# Editing a nanobody against a ChrR-like cupin

Our target is a ChrR-like cupin domain-containing protein from Alcaligenaceae.

Target sequence: MEENTMGHGIAGGTGLAARNEAPELIRALDRDDERCWVPLAPGAWFYPMAFDVRNGVWHSVFRVAPGAQLPTHYHLGRVVGCTLRGRWHYRERDWEHRPGSYLLEVPGDSHTFEVIGEETVELFTVNEGGFLLLDERGDVTGITDVLLRLEQARAHYERVGLGRAAIDSLIR

Starting nanobody, numbered sequentially along the chain: EVQLVESGGGLVQAGGSLRLSCAASGSTFSRFERGWYRQAPGKQRVVVASISRIPPGMYSNSVKGRFTISRDNAKNTVYLQMNSLKPEDTAVYYCWLLGSNGRNYWGQGTQVTVSS

A model of the two together, with the target as the first chain:
């Protein structure tokens, strides 16, 4: 009986060097370099990771201080996330997110982000399609999408001396 | 440890102005986010203004156009100029610092009371 503990690999001829020309993106989270954090509101920032402009998707780490006042959002697309630091919830839900929590949200739902406790939250997210900003009456007051986030990041990186090119390298 | 000391609160008539100051003690604070929170009676503490190493500051909608945050890095001090004050601005105002470890620090607070 032949034992195959390695599986049926691609050893011996796949031309892996040719495949390694695929466009990949590798980016560190330089958490303590304040220049890299793009302000959104008092106590809220994002750290840009990728701008998939062709698909209307952006990847970032969202950072929120306790007591930040964030508007209610209506998601037009899927959100996938993982909490890296801190505790938070949507006001509309009973459960809490903590480091390691996985999040998958479907479009068509409204949420209001709220930090729990005294620790700043860092949440990695992949945001598809964008979201609407709502006022207290439920009326649309604005829109956020990949293009707005891209322009916000470009403007900030230019202002702080990191340069627009650092942001443009994150476009896919 | 980080210590934050606020000053400049008080009683003022609606339409008036106050300037809050917050000195930080410690080594190098020029790289850190600074800001001001407030807590009205029976409400949670919320951020009203923040500023990074480089201007401009960010403001909540309720104070935008009326309040101005600034910092003097040589003195490790942040300021909040509060103009056109309204009774709904009545609160305890807390100085805030976000440290390199992601840790939040608040001062003891200074009372601002705006009378009609």
């Amino acid at each position: 009986m032949e034992e195959n503990t390695m599986g049926h690999g691609i050893a011996g001829g796949t031309g892996l060097a040719a495949r390694n020309e695929a466009p990949e993106l590798i980016r560190a989270l330089d958490r303590d370099d304040e220049r890299c954090w793009v302000p959104l509101a008092p106590g809220a920032w994002f750290y840009p990771m990728a701008f998939d402009v062709r698909n209307g998707v952006w990847h970032s780490v969202f950072r929120v201080a306790p007591g930040a006042q964030l508007p209610t959002h209506y998601h037009l697309g899927r959100v996938v996330g993982c909490t890296l630091r801190g505790r938070w919830h949507y006001r509309e839900r009973d459960w809490e997110h903590r480091p390691g929590s996985y999040l998958l949200e479907v479009p068509g739902d409204s949420h209001t982000f709220e930090v729990i406790g005294e620790e700043t939250v860092e949440l990695f997210t992949v945001n598809e399609g964008g979201f609407l900003l709502l006022d207290e009456r439920g009326d649309v007051t604005g829109i956020t999408d990949v293009l707005l986030r891209l322009e916000q990041a470009r403007a900030h990186y230019e202002r702080v001396g990191l340069g627009r090119a650092a942001i443009d390298s994150l476009i896919r | 440890e980080v210590q934050l000391v606020e000053s400049g609160g008080g009683l003022v008539q609606a339409g008036g102005s106050l300037r809050l100051s917050c000195a930080a003690s410690g080594s190098t604070f020029s790289r850190f986010e600074r800001g001001w929170y407030r807590q009205a009676p029976g409400k949670q503490r919320v951020v009203v203004a923040s500023i990074s190493r480089i201007p401009p500051g960010m403001y909540s909608n309720s104070v935008k156009g009326r309040f101005t945050i600034s910092r003097d890095n040589a003195k490790n001090t942040v300021y909040l100029q509060m103009n056109s004050l309204k009774p709904e601005d009545t609160a305890v105002y807390y100085c805030w610092l976000l440290g390199s470890n992601g840790r939040n620090y608040w001062g003891q607070g200074t009372q601002v009371t705006v009378s009609s």

All the structures and outcomes we discuss are computed rather than measured, and real binding may differ.

## 1. N101Y

Applied to the starting binder, N101Y is predicted to be neutral for binding. This CDR3 residue hydrogen-bonds to target Arg85 through its backbone, which may be why the side chain can change. Tyrosine keeps that bond and adds a backbone bond to target Asp32, while binder Glu33 loses its bond to target Trp45. The starting design remains our parent sequence, the best so far.

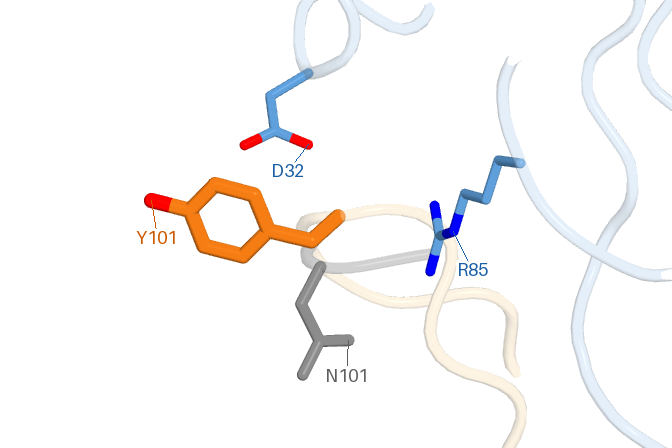
N101Y beside target Asp32 and Arg85, with the old side chain gray, the new one orange and target residues blue. Dashes in these pictures mark polar contacts in a single prediction; a bond that most other predictions lack is treated as absent in the text.

## 2. L98Q

The model suggests that L98Q leaves affinity about where it was. In CDR3, leucine's nonpolar contact with target Trp45 gives way to a glutamine hydrogen bond with target Thr120, and binder Phe32 now meets target Glu34. The trade looks even, and we keep the parent sequence.

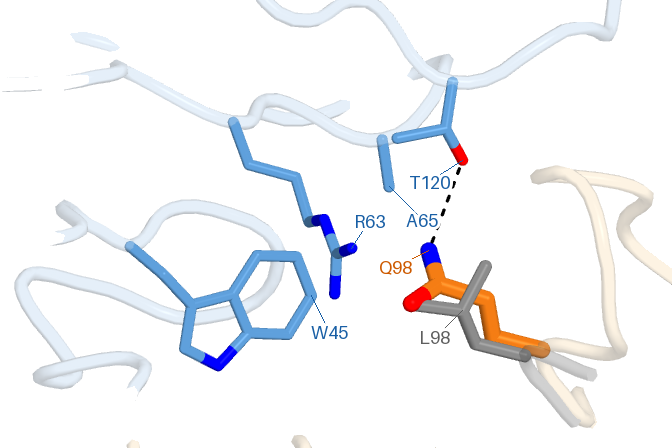
L98Q with target Trp45, Arg63, Ala65 and Thr120.

## 3. F32I

With F32I, the binder is expected to hold the target far more loosely. Phe32, in CDR1, has no steady contact in the parent sequence. Isoleucine rests against target Glu34, but binder Asn101 loses its backbone bond to target Arg85. Perhaps the aromatic ring helps position the loops. We keep phenylalanine.

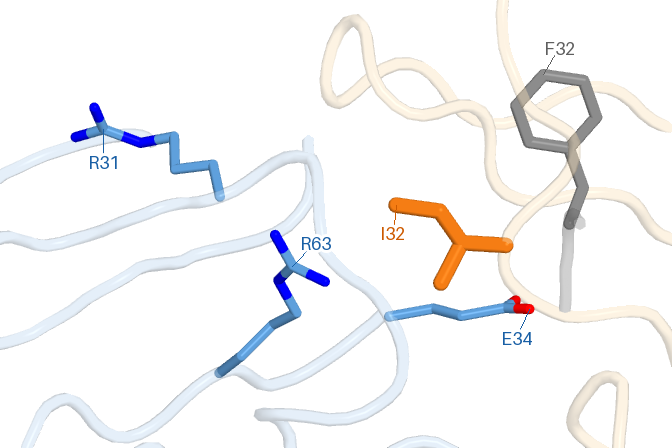
F32I with target Arg31, Glu34 and Arg63.

## 4. L98Q and G99K

For L98Q with G99K, the model flags a possible affinity gain. Binder Gln98 again bonds to target Thr120, while position 99 has no steady partner before or after. Binder Trp96 gains contact with target Ala65, and the binder's Ser100 backbone bonds to target Arg63, though binder Glu33 loses its bond to target Trp45.

Since L98Q alone is neutral, Lys99 seems to make the difference, by itself or with Gln98. Replacing a flexible glycine may steady CDR3. This candidate becomes the parent sequence.

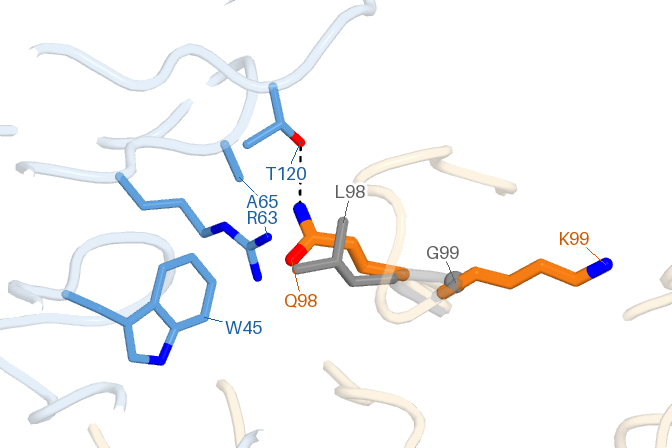
L98Q and G99K with target Trp45, Arg63, Ala65 and Thr120.

## 5. Y59F and S100L

After Y59F and S100L, predicted binding remains comparable. Either ring at CDR2 position 59 only grazes target Pro42. In CDR3, leucine gives up serine's hydrogen bond to target Asp32, but lies against target Asp32 and Glu34 and keeps the backbone bond to target Arg63. Neither edit goes forward.

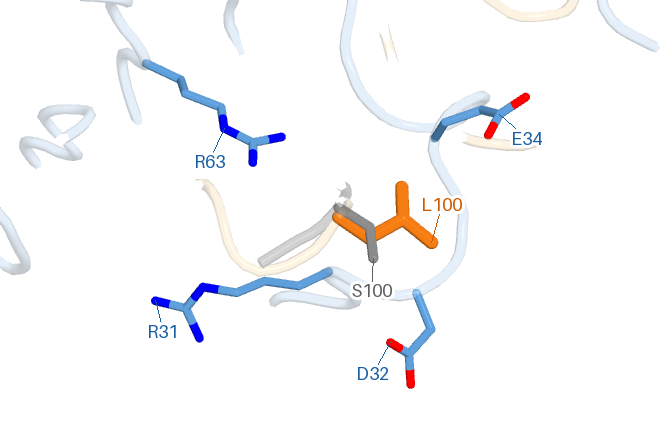
S100L with target Arg31, Asp32, Glu34 and Arg63.

## 6. S30R and Q98Y

Together, S30R and Q98Y are predicted to be detrimental to binding. CDR1 position 30 just brushes target Glu34 either way. Binder Tyr98 leans on target Arg63 and Thr120 without glutamine's hydrogen bond. Nearby CDR3 residues find new contacts, but binder Ser100 loses its backbone bond to target Arg63, so the bulky ring may be displacing the loop. The parent sequence stays.

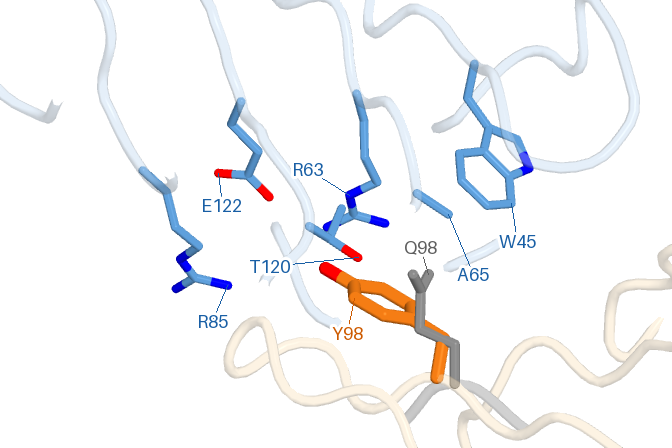
Q98Y with target residues including Arg63, Arg85 and Thr120.

## 7. M58A

The model suggests that M58A leaves affinity lower than before. Met58, in CDR2, lies along target Pro39, Leu40, Ala41 and Pro42, whereas alanine reaches only Pro42. Binder Ser50 and Gln98 gain hydrogen bonds, and binder Ser100 loses its bond to target Arg63. A long, flexible side chain probably covers this nonpolar stretch better, and we keep methionine.

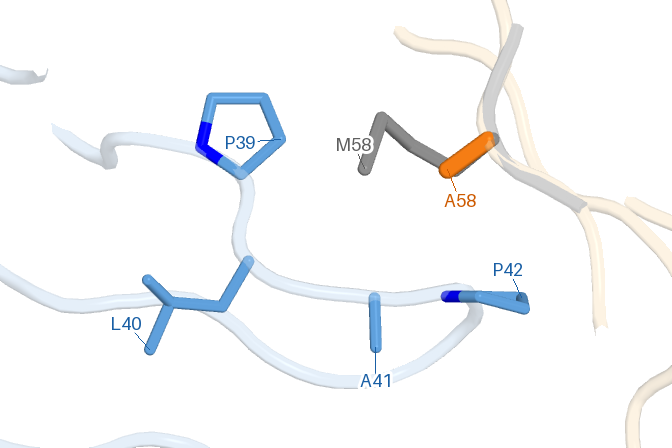
M58A with target Pro39, Leu40, Ala41 and Pro42.

## 8. I54L and G102L

Once I54L and G102L are in place, the modelled binder holds on much more loosely. CDR2 position 54 still touches target Val160. In CDR3, glycine's backbone bond to target Thr120 is replaced by leucine pressing against target Arg63, Arg85, Thr120 and Glu122. Binder Ser100 also loses its hydrogen bonds.

A greasy side chain among charged groups is a plausible cause, but we cannot separate the edits. Both are dropped.

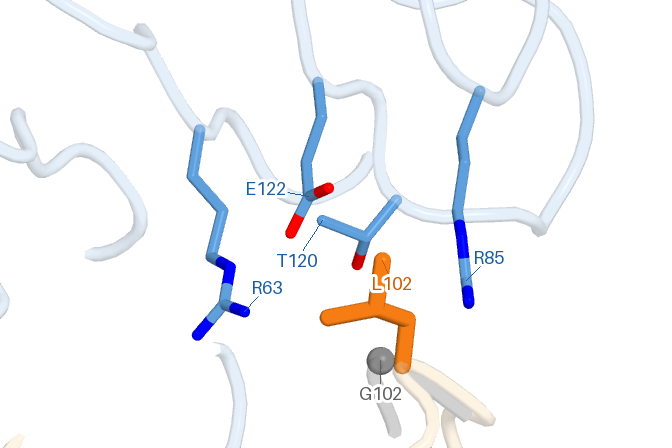
G102L with target Arg63, Arg85, Thr120 and Glu122.

## 9. I54S and M58G

For I54S with M58G, the prediction flags a large possible loss of affinity. Binder Ser54 lacks isoleucine's contact with target Val160, and binder Gly58 merely skims Pro42 on the target stretch that methionine covers. Stripping so much nonpolar surface from CDR2 is the likely cost. We keep the parent sequence.

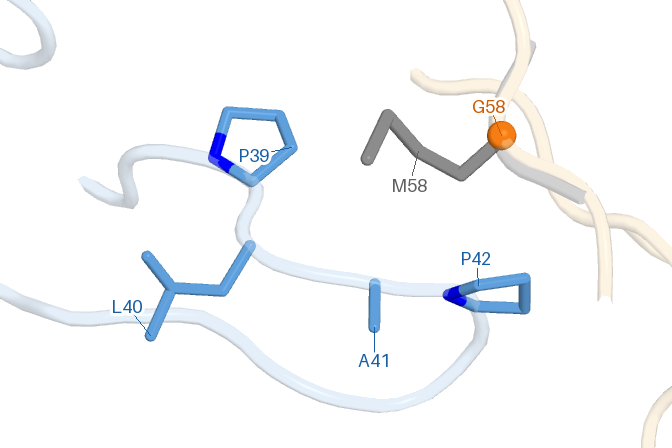
M58G with target Pro39 through Pro42.

## 10. E33Y, I54R and G102S

After E33Y, I54R and G102S, computed binding deteriorates. In CDR1, Tyr33 keeps contact with target Trp45, reaches target Glu34 and hydrogen-bonds to target Arg63. Binder Arg54 swaps nonpolar contact with target Val160 for a bond to its backbone. Binder Ser102 bonds to target Arg85 in place of Thr120, and binder Ser100 loses its bond to target Arg63.

These mixed changes do not clearly explain the decline, and we set the candidate aside.

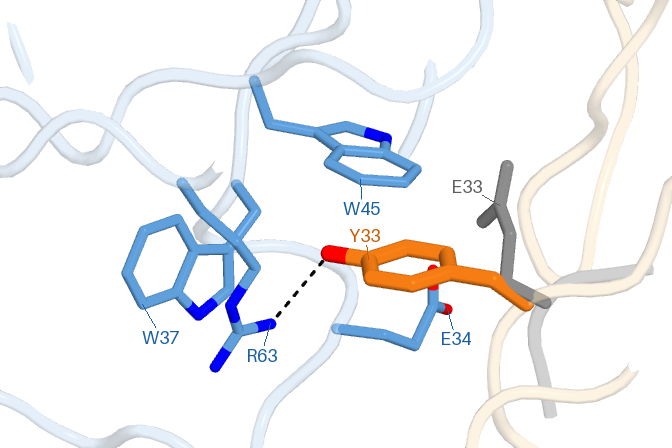
E33Y with target Glu34, Trp37, Trp45 and Arg63.

## 11. S50Y, S100G and N104D

Applied together, S50Y, S100G and N104D are predicted to be highly detrimental to binding. The model cannot place this binder reliably, so we have only the old contacts to consider. Ser50, in CDR2, sits lightly against target Pro42 and Gly43, where a ring may not fit. Binder Ser100 bonds to target Asp32 and Arg63. Binder Asn104 bonds to target Thr120 and the Glu118 backbone, and aspartate would replace its hydrogen-bond donor with a negative charge. Any of these edits could matter, and we keep none.

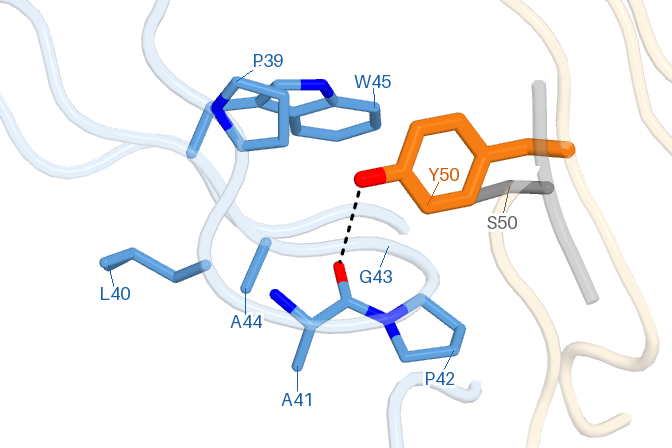
S50Y with target Pro39 through Trp45.

## 12. W96A

The model suggests that W96A leaves affinity far lower. In the parent sequence, this CDR3 tryptophan rests against target Trp45 and Ala65. With alanine, no dependable binding arrangement emerges. We can infer that the large ring fills nonpolar space that a methyl group cannot, and tryptophan stays.

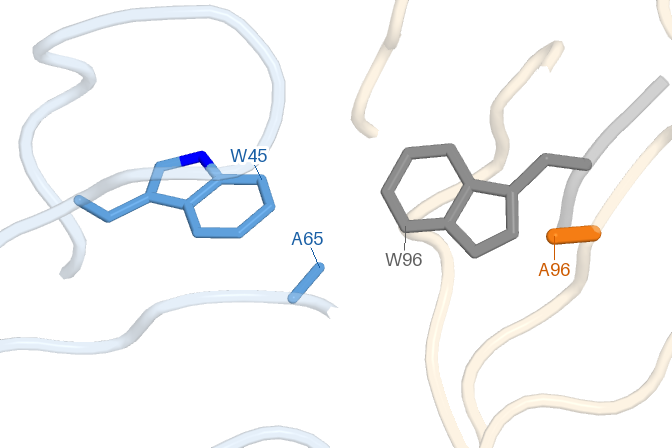
W96A with target Trp45 and Ala65.

## 13. N104R

With N104R, the binder is expected to bind far more weakly. Asn104, in CDR3, touches target Pro66 and bonds to target Thr120 and the Glu118 backbone. With arginine, the binder's placement becomes uncertain. A positive charge might look attractive near a glutamate, but those bonds probably need a short, neutral amide. We keep asparagine.

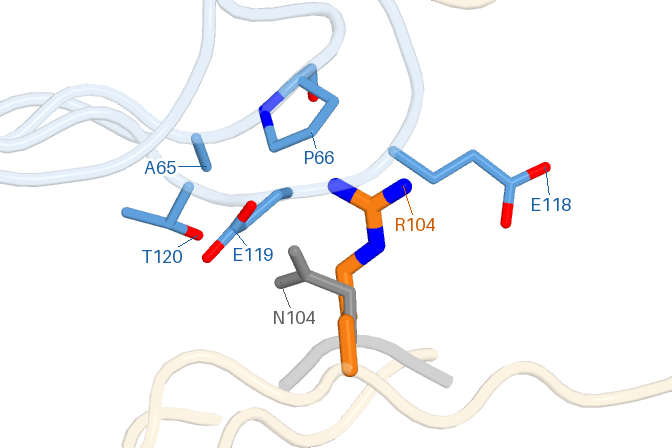
N104R with target residues including Pro66, Glu118 and Thr120.

## 14. S50I and N101H

For S50I with N101H, the model flags a possible steep drop in affinity. It offers no trustworthy complex to inspect. Binder position 101 contacts target Arg85 through its backbone and tolerates tyrosine in our first candidate. Suspicion therefore falls on binder Ile50 crowding target Pro42 and Gly43, though that edit is not tested alone. The parent sequence stands.

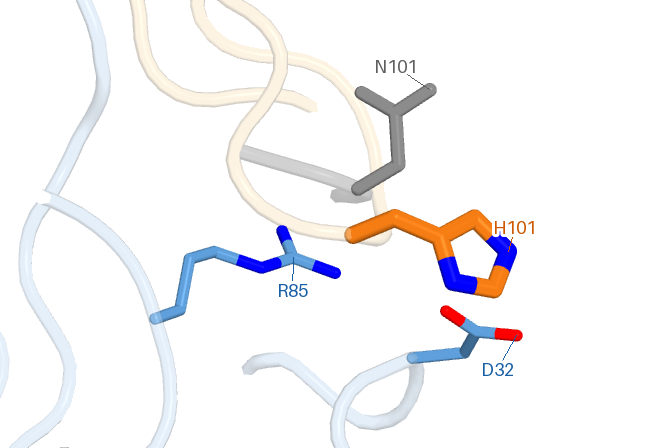
N101H with target Asp32 and Arg85.

## 15. P56V

After P56V, predicted binding improves. Pro56, in CDR2, touches target Arg159, while valine has no steady partner. Binder Ile54 takes over that contact, and binder Arg31 forms a salt bridge with target Glu34. Meanwhile, binder Trp96 loses contact with target Ala65, and binder Ser100 its bond to target Asp32. The benefit seems indirect, perhaps because removing proline lets the loop resettle. This becomes the parent sequence.

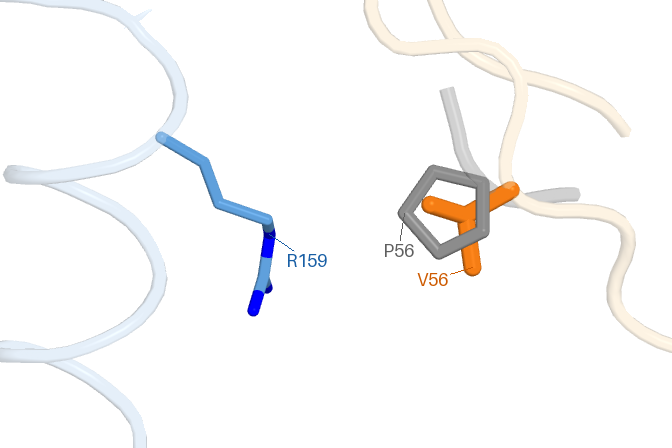
P56V with target Arg159.

## 16. E33A, G57A and N101S

Together, E33A, G57A and N101S are predicted to be beneficial for binding. Binder position 33 still touches target Trp45, position 57 still has no steady partner, and position 101 keeps its backbone bond to target Arg85. Elsewhere, binder Ile54 shifts from target Arg159 to Arg35, binder Val56 meets target Arg159, and binder Trp96 regains target Ala65. Binder Arg31 loses its salt bridge.

Removing a negative charge that starts out near target Glu34 may help, as may replacing a flexible glycine, but no single edit can take the credit. We carry all three forward.

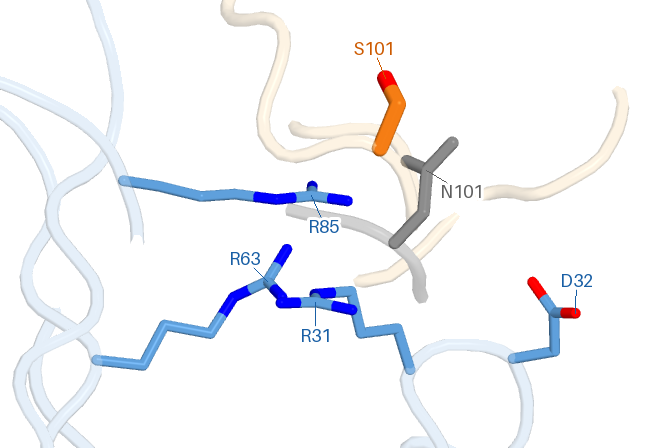
N101S with target Arg31, Asp32, Arg63 and Arg85.

## What this target wants from a binder

Our best design carries E33A, P56V, G57A, L98Q, G99K and N101S. It is predicted to bind far better than the starting nanobody, and its interface is modelled with confidence.

Final sequence: EVQLVESGGGLVQAGGSLRLSCAASGSTFSRFARGWYRQAPGKQRVVVASISRIPVAMYSNSVKGRFTISRDNAKNTVYLQMNSLKPEDTAVYYCWLQKSSGRNYWGQGTQVTVSS

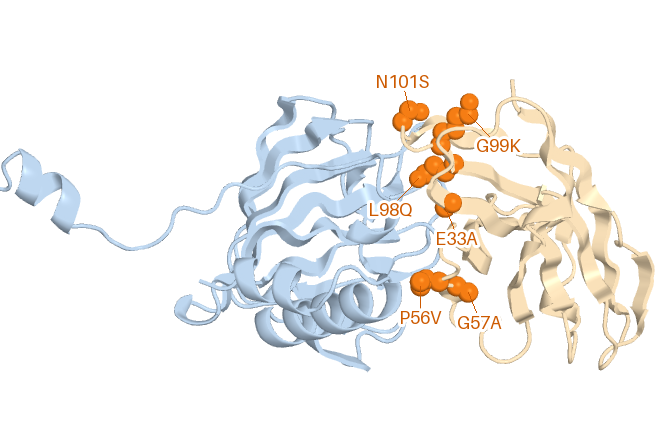
The whole final complex, with the target pale blue, the binder pale orange and side chains that differ from the start as orange spheres.

The predictions favor substantial nonpolar side chains where the target offers nonpolar surface: binder Met58 along target Pro39 to Pro42, binder Trp96 at target Ala65, and probably binder Ile54 at target Val160. They also favor the ring of binder Phe32, which ends up against target Glu34, Trp37, Trp45 and Arg63.

On the polar surface, they favor hydrogen bonds. Binder Asn104 and Gln98 offer amides to target Thr120, while the CDR3 backbone from Lys99 to Gly102 engages target Arg63, Arg85 and Thr120. Binder positions 100 and 101 tolerate some variety, and alanine appears sufficient at position 33.

Other modelled contacts are never tested by an edit. Binder Arg53 and Arg45 form salt bridges with target Glu34 and Glu118, respectively, and framework residues Tyr37, Val46, Val47 and Trp106 line the target's loop from Pro66 to Gln69.

The predictions argue against shrinking binder Trp96 or Met58, or placing isoleucine at 32 or arginine at 104. More tentatively, since the evidence comes from combined edits, they favor keeping binder positions 50 and 102 small and avoiding bulky rings at 33 and 98.